Q: The target is PhnB protein from Bowdeniella: MTITAIPQLAFTTNAKEAMTYYATILGGEVSFTYLKDLDPTSAAPDLVAHAVLTSECGVTIYASDDCMTGGSDENIGSSRTDVALVSDDHGSVDHLTGVIEAIAAEGTMVCPVSVQPWGDLFGCATDKYGNTWMVNLPAS

The starting design is a 64-residue minibinder: SNAAYGPRRFVMDKFRDYLEKSPLSPGEREAKIEQFRQLLRQIDVGFDGKPDEAAVDRMIAELR

How does it sit on the target?

A: Its first helix lays Pro7 and Phe10 on the target's strands, around Phe122 and Met134. Binder residues Val11, Lys14, Phe15, Tyr18, Phe36 and Leu39 surround Trp118 in a target loop. All structures and outcomes here come from computation, not from experiment.

Q: What does the candidate with Ala3Leu and Lys32Arg do?

A: Computed binding holds about level, so the start remains the running best. Arg32, in the second helix, adds a hydrogen bond to the backbone of target Pro117, while Leu3 loses alanine's faint contact with target Thr132.

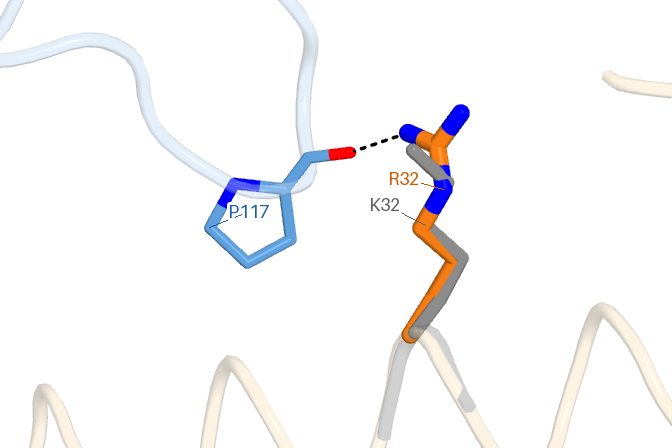
Lys32Arg beside target Pro117, with the old side chain gray, the new one orange and the target blue. Throughout, dashed lines are the polar contacts of just the one model drawn; the text goes by what most predictions agree on, which may be fewer bonds.

Q: And Lys32Glu, Leu39Arg and Gln42Leu?

A: Computed binding goes down sharply, and the binder cannot be placed reliably. Leu39 normally lies against target Cys111, Gln116 and Trp118. A charge may suit that largely nonpolar spot poorly, though any of the edits could contribute.

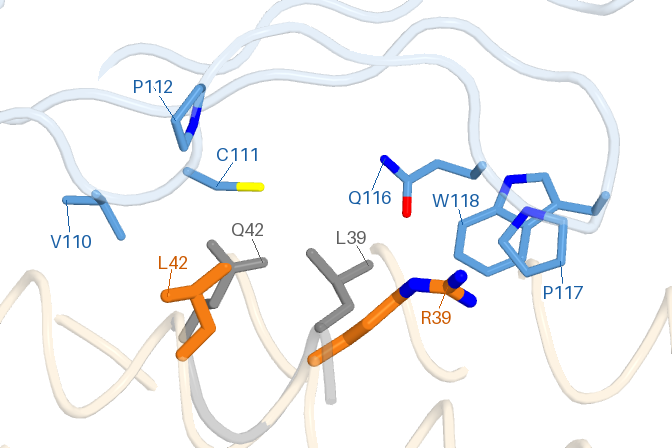
Leu39Arg and Gln42Leu with target Val110, Cys111, Gln116 and Trp118.

Q: What about Lys32Ala, Gln35Ala and Gln42Glu?

A: It goes down a long way. Binder Lys32 and Gln35 both reach target Pro117, and the short alanines lose that hold, a plausible cause. Glu42, like the glutamine before it, only grazes target Val110 and Cys111.

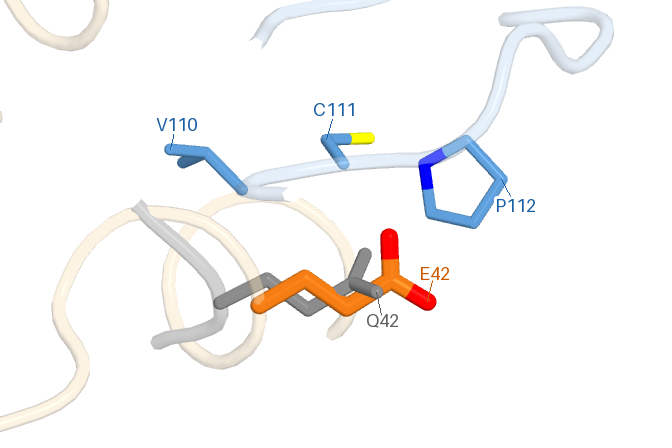
Gln42Glu near target Val110, Cys111 and Pro112.

Q: How do Phe36Ser and Leu39Arg fare?

A: They send computed binding far down. Ser36 loses the ring's contact with target Trp118, and Arg39 trades leucine's packing for a hydrogen bond to target Gln116. That bond seems a poor substitute for nonpolar cover around the tryptophan.

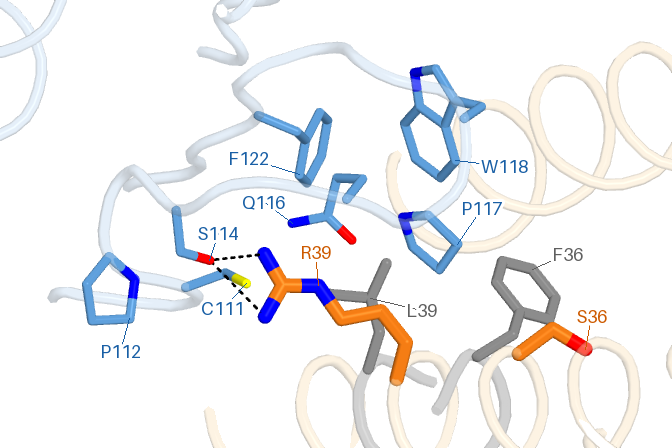
Leu39Arg and Phe36Ser with target Cys111, Gln116 and Trp118.

Q: What happens with Lys14Pro, Ile33Leu and Gln35Glu?

A: Computed binding goes up, and this candidate becomes the running best. The edited positions hardly explain why: Pro14 still meets target Trp118, Glu35 still meets target Pro117, and position 33 has no lasting contact either way.

Elsewhere, binder Phe36, Gln42 and Phe47 gain contacts with target Pro117, Cys111 and Val110, respectively. Binder Gly6 loses its backbone hydrogen bond to target Asp82, and Pro7 leaves target Thr132. Proline tends to bend a helix, so the binder may settle differently, but no single edit can be credited.

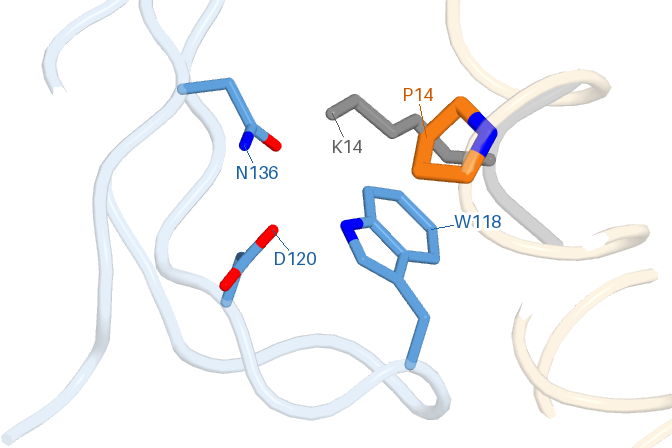
Lys14Pro with target Trp118, Asp120 and Asn136.

Q: With those carried forward, what do Tyr18Phe and Glu53Tyr do?

A: Computed binding barely moves, and neither edit is kept. Phe18 touches target Pro117 and Trp118 as tyrosine does, suggesting that the hydroxyl is dispensable. Position 53, in the binder's third helix, stays off the interface.

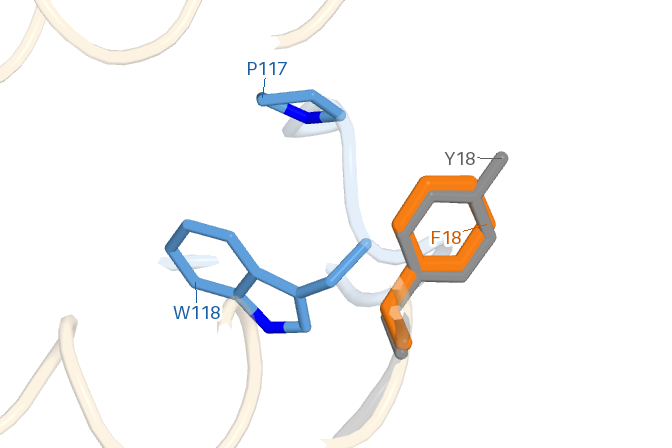
Tyr18Phe beside target Pro117 and Trp118.

Q: And Gly6Asp, Leu39Asn and Phe47Trp?

A: Computed binding goes down steeply, leaving no dependable pose. Asp6 might repel nearby target Asp82, and Asn39 puts a polar group where leucine meets target Trp118 and Phe122. Trp47 may also be too large for phenylalanine's place against target Val110, Thr126 and Thr132.

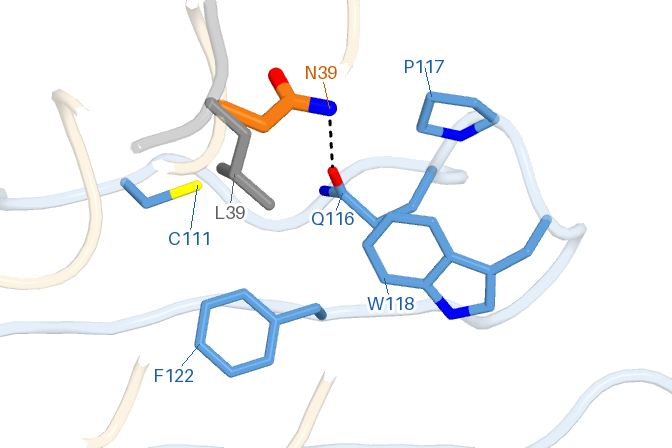
Leu39Asn with target Gln116, Trp118 and Phe122.

Q: What comes of Pro7Gly, Phe10Gln and Tyr18Phe?

A: Here too it goes far down, and the new contacts are uncertain. In the running best, Pro7 rests on target Cys124 and Met134, while Phe10 covers target Ala84, Val86, Phe122, Met134 and Asn136. Since Tyr18Phe appears tolerated earlier, flexible glycine and polar glutamine on this greasy patch are the likelier causes.

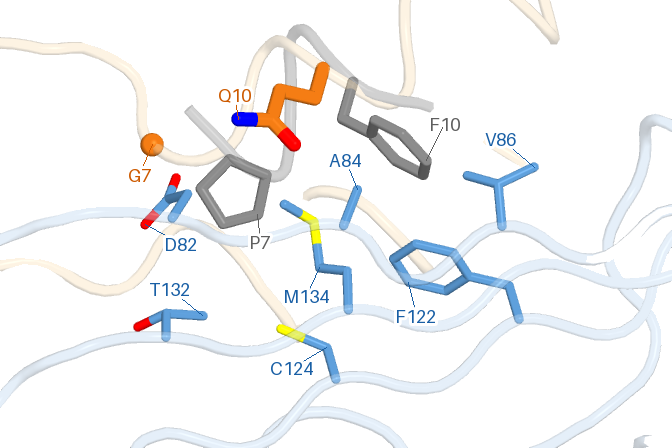
Phe10Gln and Pro7Gly with target Ala84, Val86, Phe122, Cys124 and Met134.

Q: How about Val11Phe, Phe36Tyr and Phe47Tyr?

A: Computed binding goes down heavily, with no clear placement of the binder. Val11 fits against target Trp118 and Phe122, where a ring may crowd. The tyrosines add hydroxyls to rings already in the interface, and burying those without partners could be costly.

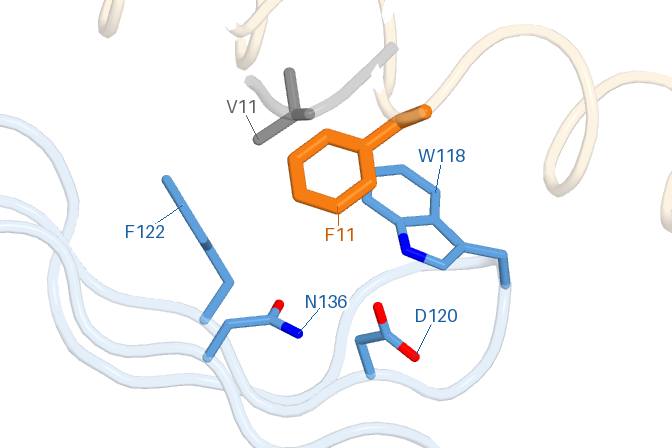
Val11Phe with target Trp118 and Phe122.

Q: And Tyr18Phe with Gln42Asn and Ile43Val?

A: These take computed binding far down, and the pose is unresolved. Binder Gln42 reaches target Cys111, and Ile43 reaches target Val110. Each replacement is one carbon smaller, so even conservative trimming may loosen the fit against that strand.

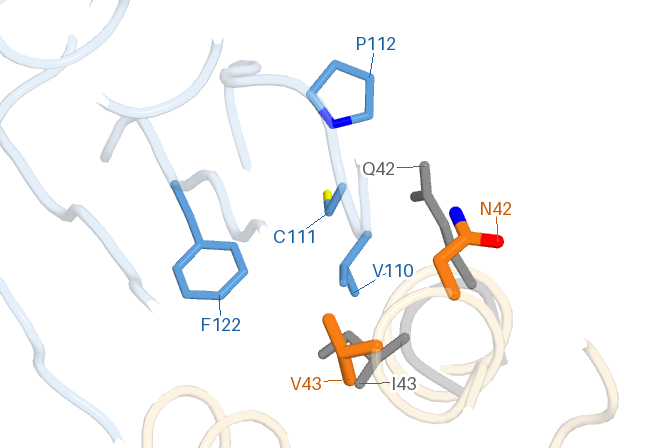
Ile43Val and Gln42Asn near target Val110 and Cys111.

Q: What do Phe10Thr, Glu35Ala and Ile43Leu give?

A: Computed binding goes down by a wide margin. Of phenylalanine's broad footprint, Thr10 retains only target Met134, probably the main loss. Ala35 still touches target Pro117, but Leu43 shifts from target Val110 to Phe122 and Cys124, and binder Phe47 loses target Val110 and Thr132.

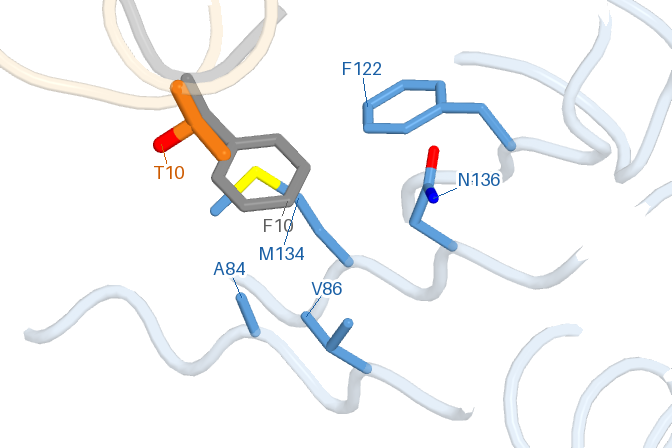
Phe10Thr with target Ala84, Val86, Phe122, Met134 and Asn136.

Q: What about Glu35Met and Phe36Glu?

A: It goes down sharply. Met35 keeps the contact with target Pro117, but Glu36 only brushes target Pro117 and Trp118, and binder Phe15 also loses that tryptophan. A carboxylate seems unable to replace the ring against this nonpolar pair.

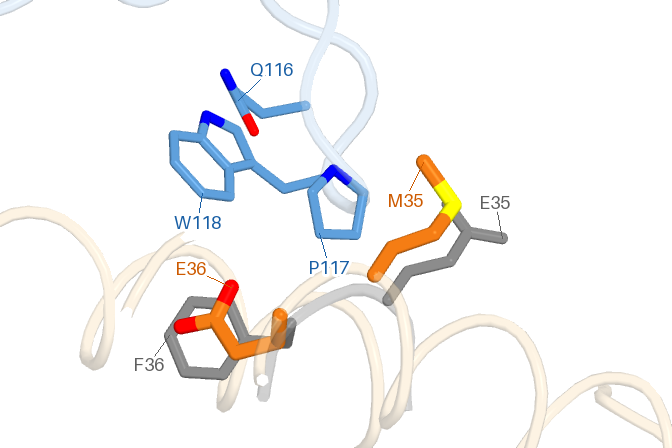
Phe36Glu and Glu35Met beside target Gln116, Pro117 and Trp118.

Q: And Tyr5Glu with Pro14Leu?

A: Computed binding goes up, and both edits enter the running best. Leu14 keeps target Trp118 and also reaches target Asn136, while binder Lys32 gains a hydrogen bond to the backbone of target Pro117. Leucine's reach and helix preference may be responsible. Position 5 has no stable target contact before or after, but its edit could still contribute.

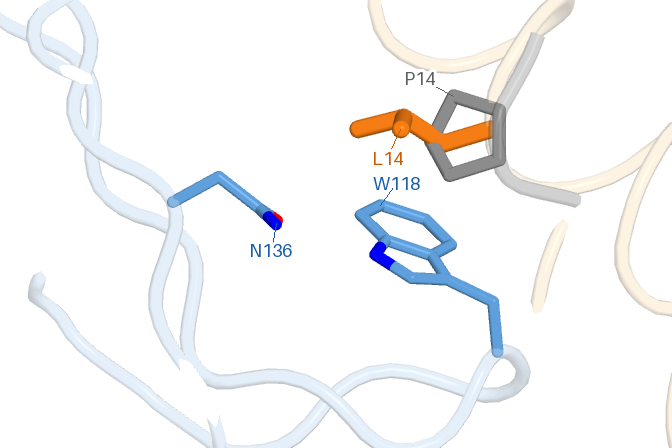
Pro14Leu with target Trp118 and Asn136.

Q: How do Ala3Gln, Phe36Ile and Ile43Trp fare?

A: Computed binding goes far down, and no trustworthy pose emerges. Ile36 removes the ring beside target Pro117 and Trp118, and Trp43 may overfill the space by target Val110. Gln3 could also disturb alanine's contact with target Arg80.

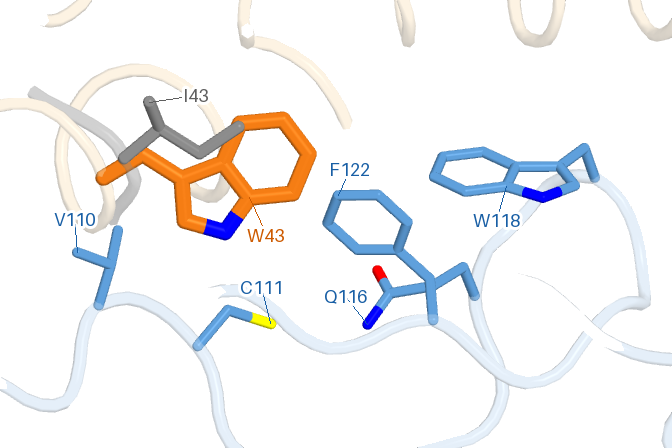
Ile43Trp with target Val110, Cys111, Trp118 and Phe122.

Q: What happens with Pro7Phe and Phe10Leu?

A: It goes down greatly. Phe7 adds target Asp82 and Thr132 to proline's contacts, but Leu10 holds only target Met134. Binder Leu14 also loses target Asn136, and Phe15 loses target Trp118. Apparently a ring at position 7 cannot make up for one missing at 10.

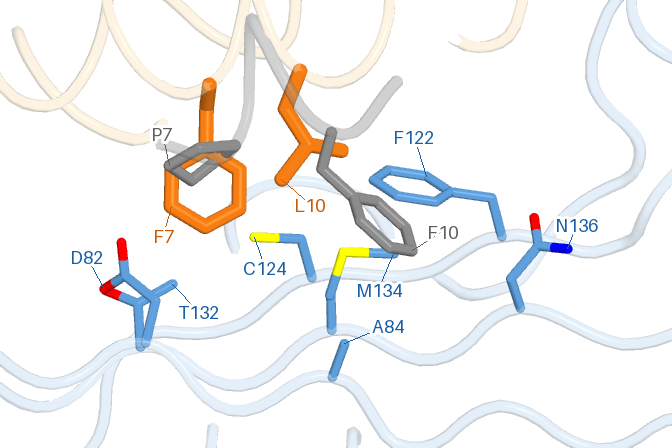
Pro7Phe and Phe10Leu with target Asp82, Phe122, Cys124, Thr132 and Met134.

Q: And Ala55Glu with Asp57Glu?

A: Computed binding is essentially unchanged, so the running best stands. Both positions lie in the binder's third helix and make no persistent target contact before or after.

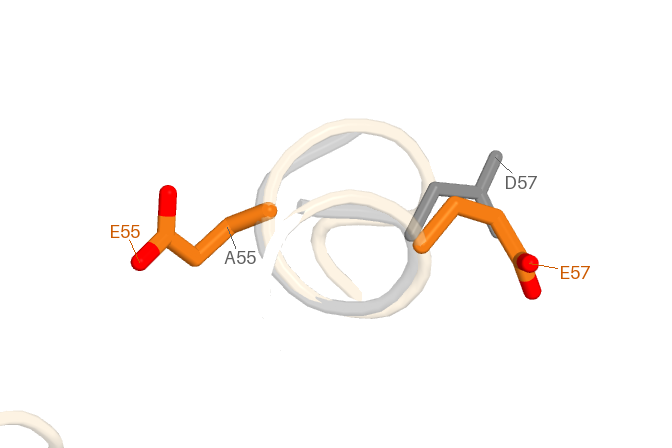
Ala55Glu and Asp57Glu, with no target residue close enough to be drawn.

Q: Which design is best overall?

A: The one carrying Tyr5Glu, Lys14Leu, Ile33Leu and Gln35Glu. Its computed binding is far above the start's, and its interface is predicted with confidence.

Its sequence is: SNAAEGPRRFVMDLFRDYLEKSPLSPGEREAKLEEFRQLLRQIDVGFDGKPDEAAVDRMIAELR

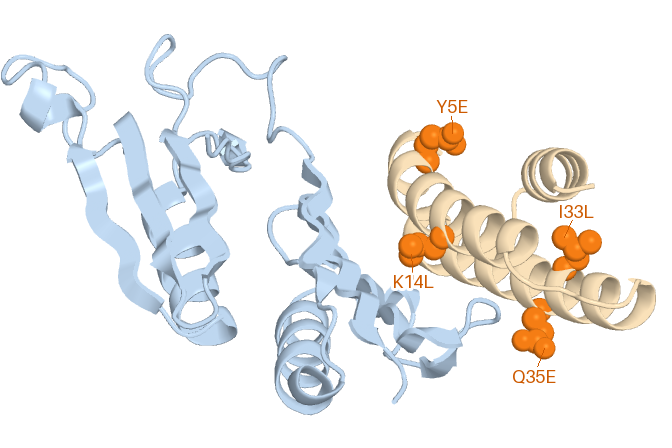
The whole final complex, with the target pale blue, the binder pale orange and side chains that differ from the start as orange spheres.

Q: What does this target want from a binder?

A: The predictions favor closely fitted nonpolar cover of two areas, though the edits come in groups, so each position's role is inferred. On the target's strands, they favor a phenylalanine at binder position 10, flanked by compact Pro7 and Val11, with Ile43 and Phe47 against target Val110 and Gln42 reaching target Cys111.

Around target Pro117 and Trp118, they favor rings at binder positions 15, 18 and 36, leucines at 14 and 39, and a long lysine or arginine at 32 that can hydrogen-bond to the loop's backbone.

They disfavor polar or charged side chains at binder positions 10, 36 and 39, and aliphatic replacements for the rings at 10 and 36. Extra bulk at 11 and a change of size or shape at 43 also look risky. The third-helix positions tried appear to tolerate change.